User: The target is an AA1-like domain-containing protein from Herpotrichiellaceae: MAAAAADLAADAVQAGVSLFGAIFNSGADKDYRSAWTQVQIGDMSSKNPGKNVMCVFTKHDASGLVNSTMTIRECTCPNSGSVLTYSCYVFDSGPFVLQGDGGYLNWCFAGNFTRNGGNVTFNPLS

The starting design is a 63-residue minibinder: MEYLEVEIITKNGILFFEISKENFEKLIEKLLRKIESEDIEYIELKVKYPDSDEFFYVKLKKQ

Modelled complex:
Amino acid sequence: MAAAAADLAADAVQAGVSLFGAIFNSGADKDYRSAWTQVQIGDMSSKNPGKNVMCVFTKHDASGLVNSTMTIRECTCPNSGSVLTYSCYVFDSGPFVLQGDGGYLNWCFAGNFTRNGGNVTFNPLS
Amino acid sequence: MEYLEVEIITKNGILFFEISKENFEKLIEKLLRKIESEDIEYIELKVKYPDSDEFFYVKLKKQ
């Protein structure tokens, strides 16, 4: 079960890595962010089997996440040189609330969840 | 530019991300090649425009 969640993330990471190569050559920072966040989620999931994983750029409430560890991951956009700082979480379960600008490329996550807009409820993977 | 919300759905979990329509088409092509090259029966995606409640499913299988 933990290995199965890691297998899902590995498949998604490989898809993201493939897009990363093509997107990087196009030069568009937005496409780069999409691929970059997918790579981060795959890396986190593969290193933390059986855990839900999430990276988010904008304001949020992660206080409800159970057994959560947060790290900072920085995306350096190749075209603009901008450095975007994502809060990345590995956790067992719990509610997550997006409080900032949602929408396109500000977050990526994997695990067992249900979502209603910016409100995501994560369930244990095991 | 329009971005799609995509969930890749398996028995073991869901991956959520956003992707441009152009890159979604490339993603589909690469996932199909992965299904053909590996022992994967199918991959299911749930796809939604971010400002709509409507979504559709894409199921990718070996040919």

How does it sit on the target?

Advisor: It has no reliably predicted placement. All structures and binding effects discussed here are computed, not measured. Each variant is made from and compared with the reference, meaning the best design so far.

User: Is Tyr3Val+Phe16Trp a gain or a loss for binding?

Advisor: A predicted loss. The binder gives up a ring on its first strand and enlarges one on its second. Neither design settles into a clear position, so contacts cannot explain why.

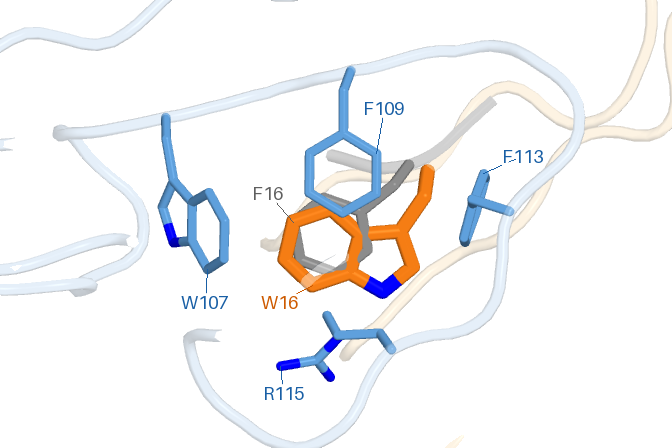
Phe16Trp, with the old side chain gray, the new one orange, and target Trp107, Phe109, Phe113 and Arg115 blue. In every panel, a dashed line is a polar contact in that particular model; only those that persist from model to model count as bonds in the text.

User: Does Leu27Met weaken or strengthen the grip?

Advisor: Neither; the modelled grip is essentially unchanged. One greasy side chain replaces another on the binder's first helix, and the placement stays uncertain.

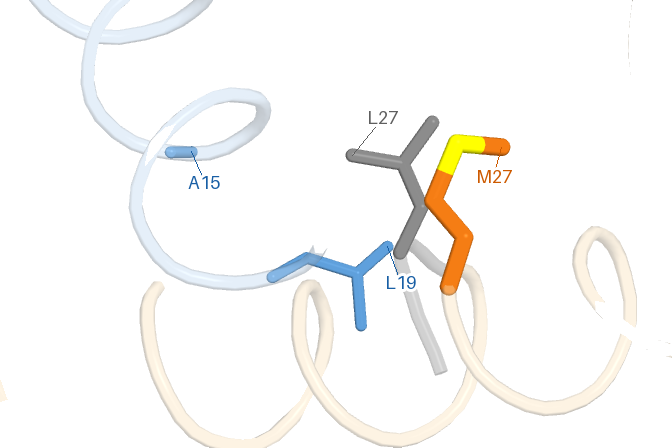
Leu27Met with target Ala15 and Leu19.

User: Choose one label for Leu27Tyr+Lys30Phe: beneficial, detrimental or neutral.

Advisor: Beneficial, by prediction, and it becomes the reference. The binder now docks credibly, its Phe30 resting on target Leu19 and its Tyr27 grazing target Gly16 and Gln38. Aromatic rings on this helix may suit that largely nonpolar patch, though neither substitution can be credited alone.

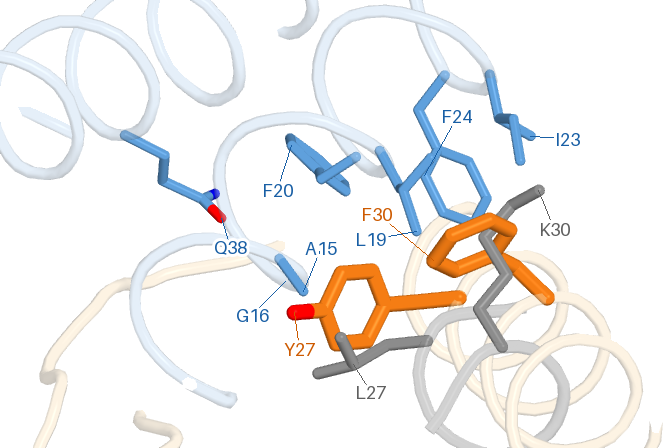
Leu27Tyr+Lys30Phe with target Ala15, Gly16, Leu19, Ile23 and Gln38.

User: Is Phe16Leu a gain or a loss?

Advisor: A large predicted loss. In the reference, binder Phe16 lies against target Trp107, Phe109 and Arg115, and pairs its backbone with that of Phe109. With leucine, the docking becomes unreliable, suggesting that a broad ring helps hold the two strands together.

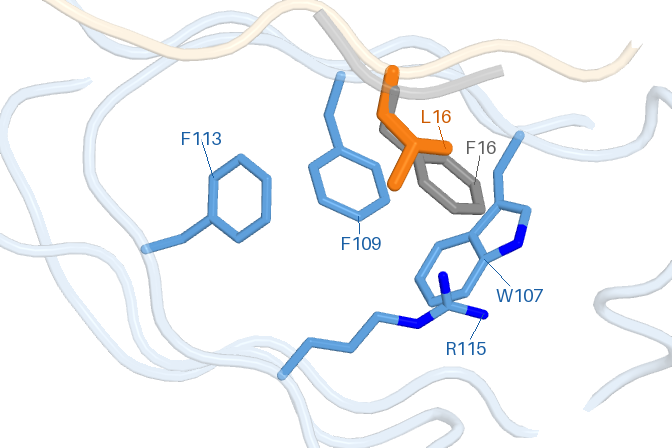
Phe16Leu with target Trp107, Phe109, Phe113 and Arg115.

User: Does Ile19Tyr+Phe30Ile loosen or tighten the hold?

Advisor: It loosens the predicted hold, leaving no clear placement. Binder Ile19, on the second strand, has no lasting target contact, whereas Phe30 meets target Leu19. Losing that ring is a plausible cause, but the two effects are not separated.

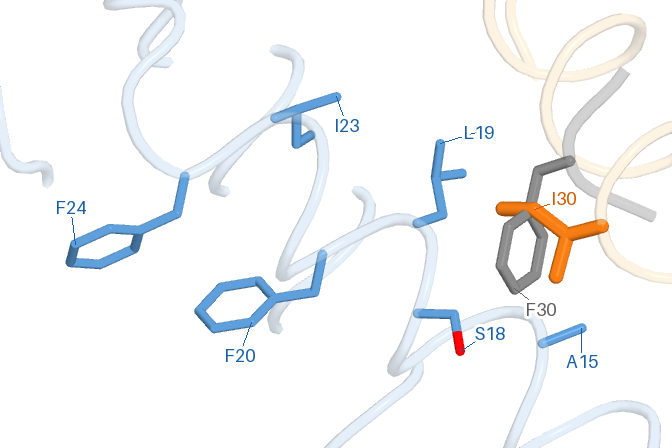
Phe30Ile with target Ala15, Leu19, Phe20 and Ile23.

User: Is Lys11Ile beneficial, detrimental or neutral?

Advisor: Detrimental in the prediction, with the docking again uncertain. This binder loop lysine has no steady partner on the target, so the contacts leave the loss unexplained.

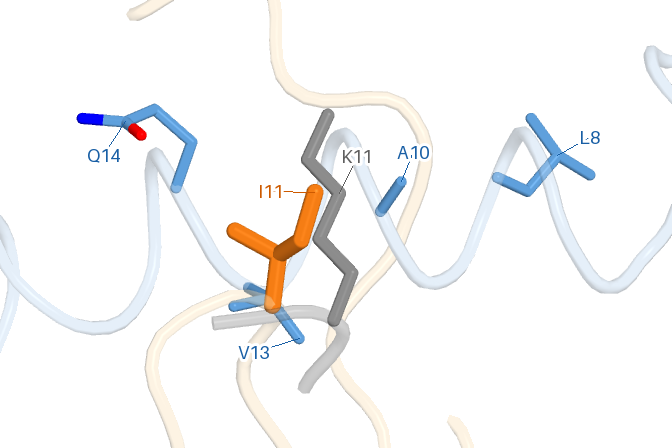
Lys11Ile with target Leu8, Ala10, Val13 and Gln14.

User: Does binding gain or lose from Pro50Ile?

Advisor: It is predicted to gain, and this becomes the reference. The proline, in a binder loop, makes no consistent contact, while isoleucine reaches target Tyr104. Its branched hydrocarbon probably covers part of that ring.

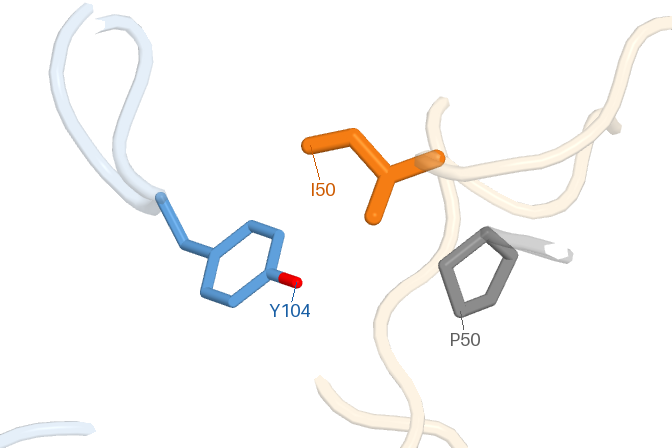
Pro50Ile with target Tyr104.

User: Does Phe17Tyr weaken or strengthen the grip?

Advisor: It greatly weakens the modelled grip. Binder Phe17, on the second strand, leans on target Gln38, and with tyrosine no dependable placement remains. The only addition is a hydroxyl, which may lack room or a hydrogen-bond partner.

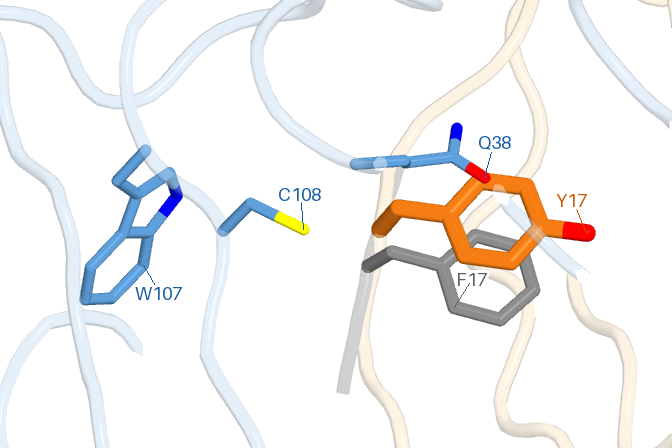
Phe17Tyr with target Gln38, Trp107 and Cys108.

User: Which label fits Tyr3Phe?

Advisor: Neutral, as computed, so the reference keeps tyrosine. Both rings contact target Lys30, Tyr104 and Leu105, suggesting that the hydroxyl contributes little here.

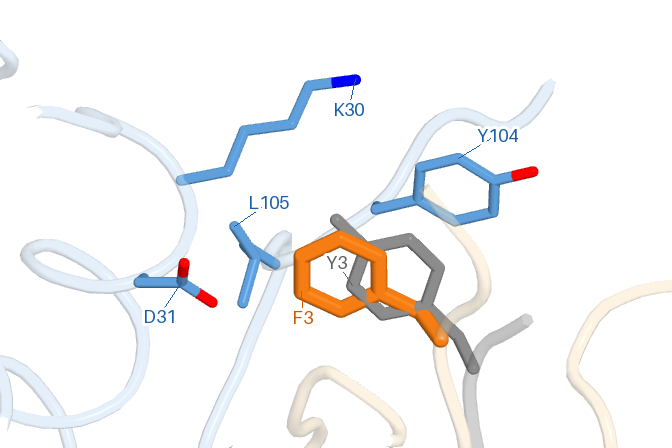
Tyr3Phe with target Lys30, Asp31, Tyr104 and Leu105.

User: Is Tyr3Trp a gain or a loss?

Advisor: A predicted gain, and it is carried forward. Tryptophan keeps the contacts with target Lys30, Tyr104 and Leu105 and adds Asp31 and Ser34. Its larger ring system seems to span the target's helix and loop better. Elsewhere, binder Tyr27 picks up target Ala12.

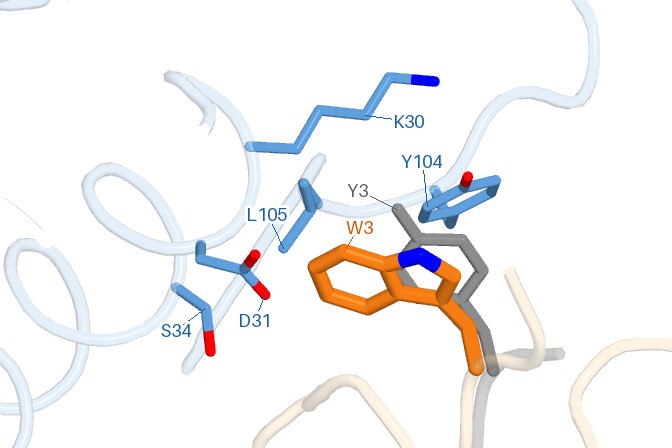
Tyr3Trp with target Lys30, Asp31, Ser34, Tyr104 and Leu105.

User: Does Glu18Ile+Tyr27Met weaken or strengthen binding?

Advisor: Neither; expected binding is about the same, and the reference stays. On the binder's second strand, Ile18 still meets target Tyr104 and Leu105, and its backbone still bonds to target Ser34, but glutamate's hydrogen bond to the Leu105 backbone is gone. Binder Met27 only brushes target Ala15 and Leu19, where tyrosine touches Ala12 and Gly16 and bonds to the Ala12 backbone. Binder Trp3 also loses target Ser34. These losses are apparently minor or offset.

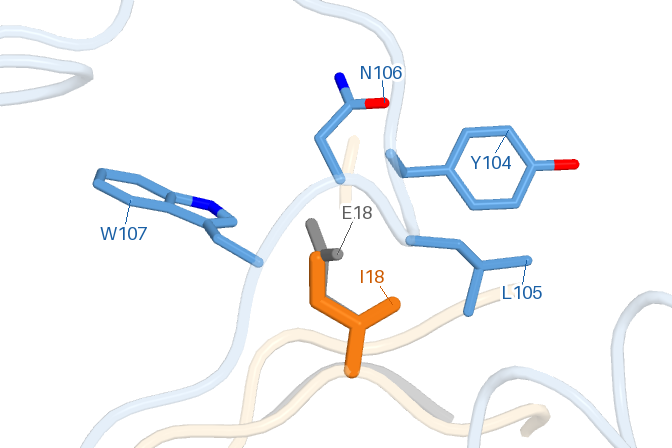
Glu18Ile with target Tyr104, Leu105, Asn106 and Trp107.

User: Choose a label for Leu15Lys.

Advisor: Strongly detrimental, by prediction. Leucine, on the binder's second strand, nestles against target Ala9, Val13 and Ala110. Lysine keeps Ala110 and shifts to Gln38, probably at the cost of putting a charge in greasy surroundings. Binder Asn12 and Tyr27 also lose their packing against target Ala4 and Ala12 respectively, although binder Ile40 picks up Ala4.

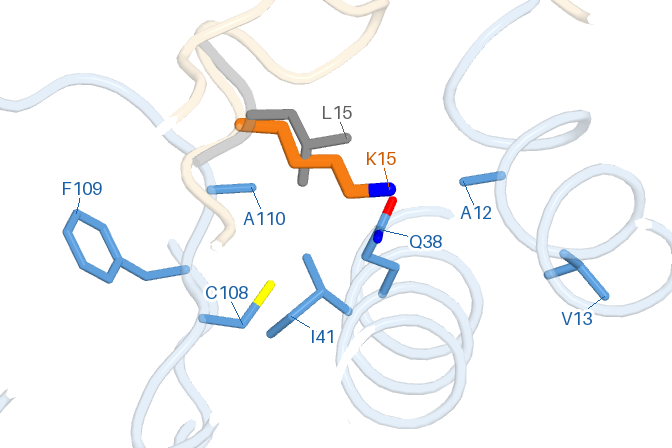
Leu15Lys with target Val13, Gln38, Ile41 and Ala110.

User: Is Ile14Ser+Leu15Phe+Asp53Ser a gain or a loss?

Advisor: A computed gain, giving a new reference. Binder Phe15 keeps target Ala110 and trades Ala9 and Val13 for Gln38, Ile41 and Cys108. Binder Ser14, like isoleucine, pairs backbones with target Gly111 and touches Phe113, which binder Glu7 and Phe16 now reach too. Binder loop position 53 has no steady contact either way. The new ring may fill the space between target helix and strand, but the gain belongs to the three together.

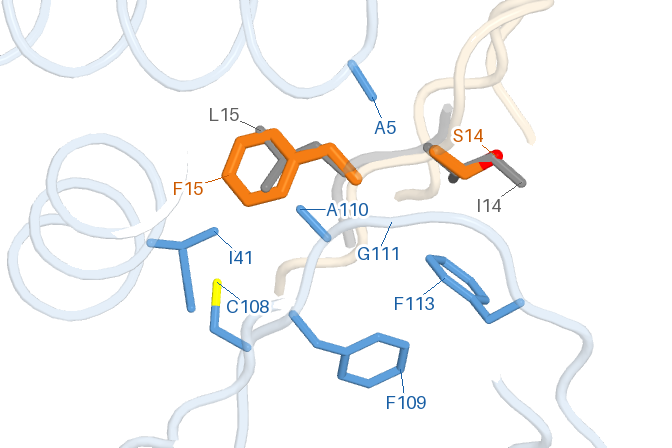
Ile14Ser+Leu15Phe with target Ile41, Cys108, Ala110, Gly111 and Phe113.

User: Does Glu18Ile+Leu32Gln+Glu41Asp loosen or tighten the hold?

Advisor: It loosens the predicted hold. Binder Ile18 again forfeits the hydrogen bond to target Leu105, while binder helix position 32 and loop position 41 stay off the interface. Since Glu18Ile also appears in a neutral variant, that bond cannot simply be blamed.

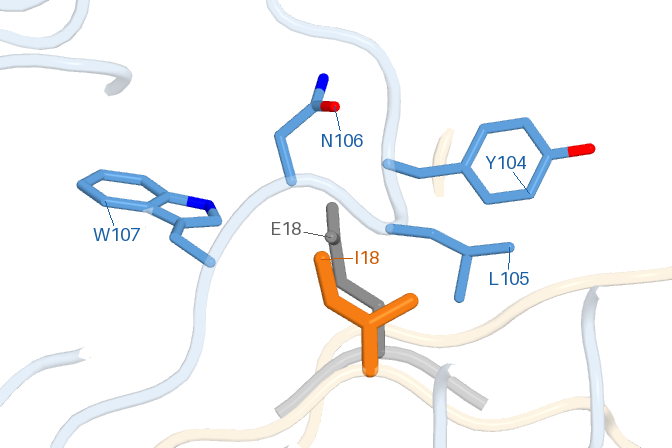
Glu18Ile beside target Tyr104, Leu105, Asn106 and Trp107.

User: Is Phe16Tyr+Phe55Tyr beneficial, detrimental or neutral?

Advisor: Neutral in the prediction, so neither is kept. Binder Tyr16 preserves phenylalanine's contacts, and Tyr55, in a binder loop, gains a hydrogen bond to target Arg115. Binder Glu18 gains one to target Trp107 but leaves Tyr104. New hydrogen bonds may bring little when they merely replace bonds to water.

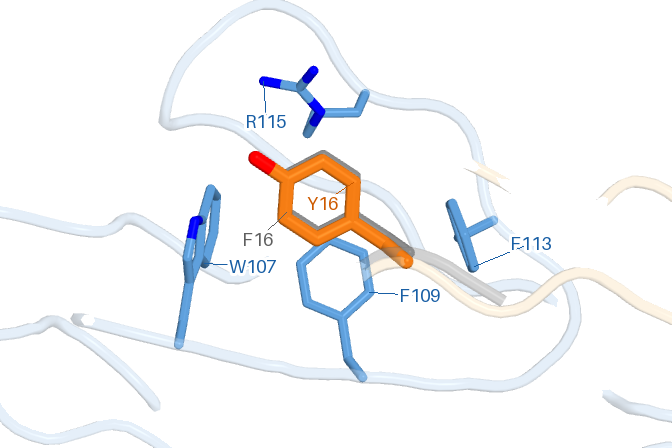
Phe16Tyr with target Trp107, Phe109, Phe113 and Arg115.

User: Is Ile40Leu a gain or a loss?

Advisor: A predicted wash, leaving the reference as it is. Neither side chain in this binder loop engages the target consistently.

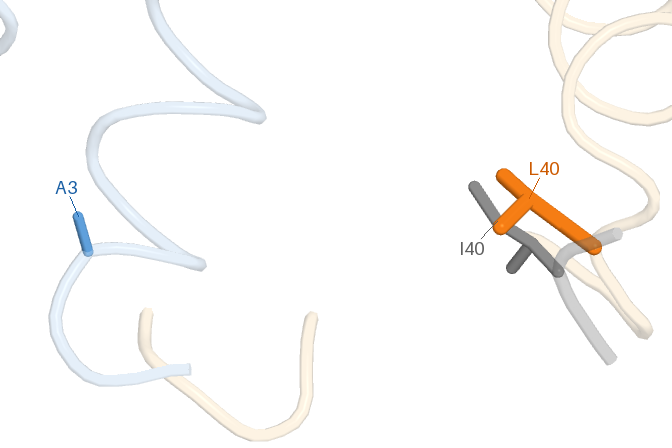
Ile40Leu with target Ala3.

User: Does Ile43Val+Lys59Pro weaken or strengthen the grip?

Advisor: It weakens the modelled grip, despite added contacts. Val43, on the binder's third strand, newly meets target Leu8, binder Phe15 reaches target Val13, and binder Tyr27 bonds to the backbone of target Ala12. Binder position 59 stays off the interface, but proline lacks a backbone NH and may disrupt the fourth strand, where it sits.

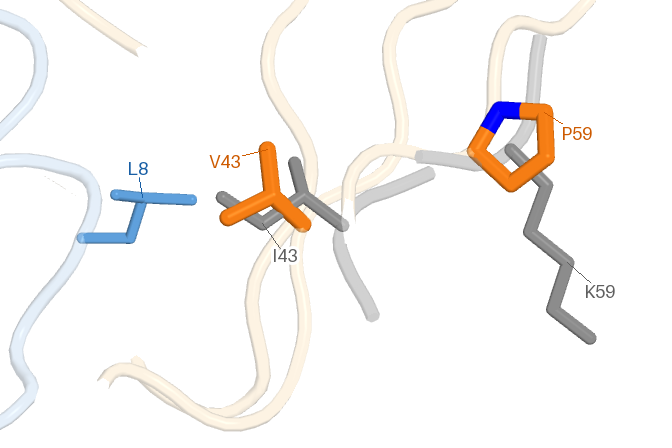
Ile43Val+Lys59Pro with target Leu8.

User: Which label fits Phe15Ile?

Advisor: Detrimental, as computed. Isoleucine retains target Ile41 and Ala110 but loses Gln38 and Cys108. The ring's reach appears to matter as well as its greasiness.

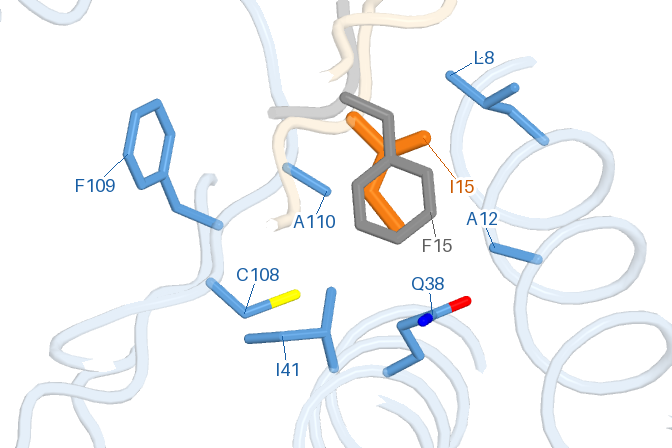
Phe15Ile with target Gln38, Ile41, Cys108 and Ala110.

User: Does binding gain or lose from Thr10Ser?

Advisor: Neither, by prediction, so threonine stays. On the binder's first strand it skims target Leu8, while serine skims Ala5 and Ala6. Binder Phe15 adds target Val13 without evident benefit.

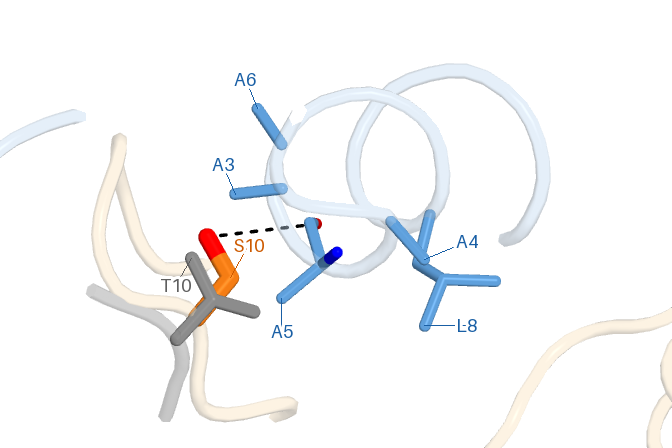
Thr10Ser with target Ala5, Ala6 and Leu8.

User: Which design is best overall?

Advisor: The one carrying Tyr3Trp+Ile14Ser+Leu15Phe+Leu27Tyr+Lys30Phe+Pro50Ile+Asp53Ser: MEWLEVEIITKNGSFFFEISKENFEKYIEFLLRKIESEDIEYIELKVKYIDSSEFFYVKLKKQ

Its predicted binding is far better than the starting design's, and its interface is confidently modelled.

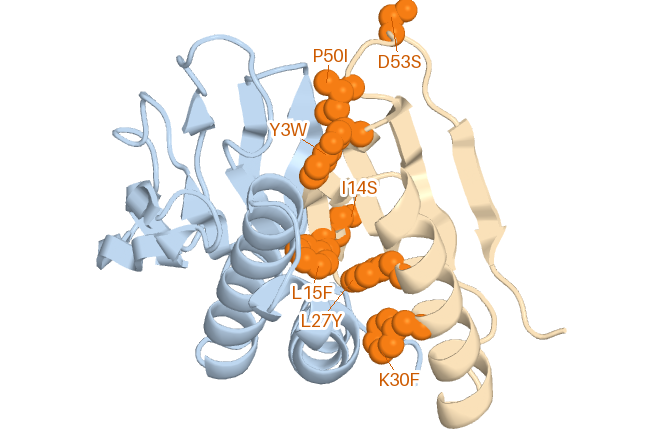
The final complex, with the target pale blue, the binder pale orange and side chains that differ from the start as orange spheres.

User: What does this target want from a binder?

Advisor: The predictions favor a binder strand that pairs with the backbone of target Phe109 and Gly111 and carries a run of rings. That means phenylalanine at 15 against target Ile41 and Cys108, phenylalanine or possibly tyrosine at 16 over target Trp107 and Phe109, and phenylalanine at 17 against target Gln38.

Around that strand, they favor tryptophan at binder position 3 and isoleucine at 50, both touching target Tyr104. The helix pair Tyr27 and Phe30 is favored jointly, though only Phe30 keeps a steady contact in the best design, with target Ala15. Polar links, not tested singly, complete the interface: binder Glu5 and Lys34 form salt bridges with target Arg115 and Asp11 respectively, binder Ser20 and Asn23 bond to target Asp31, and binder Glu18 bonds to target Ser34 and Leu105.

In the binder, the predictions argue most strongly against lysine at 15, leucine at 16 and tyrosine at 17, and also against isoleucine at 11 or 15.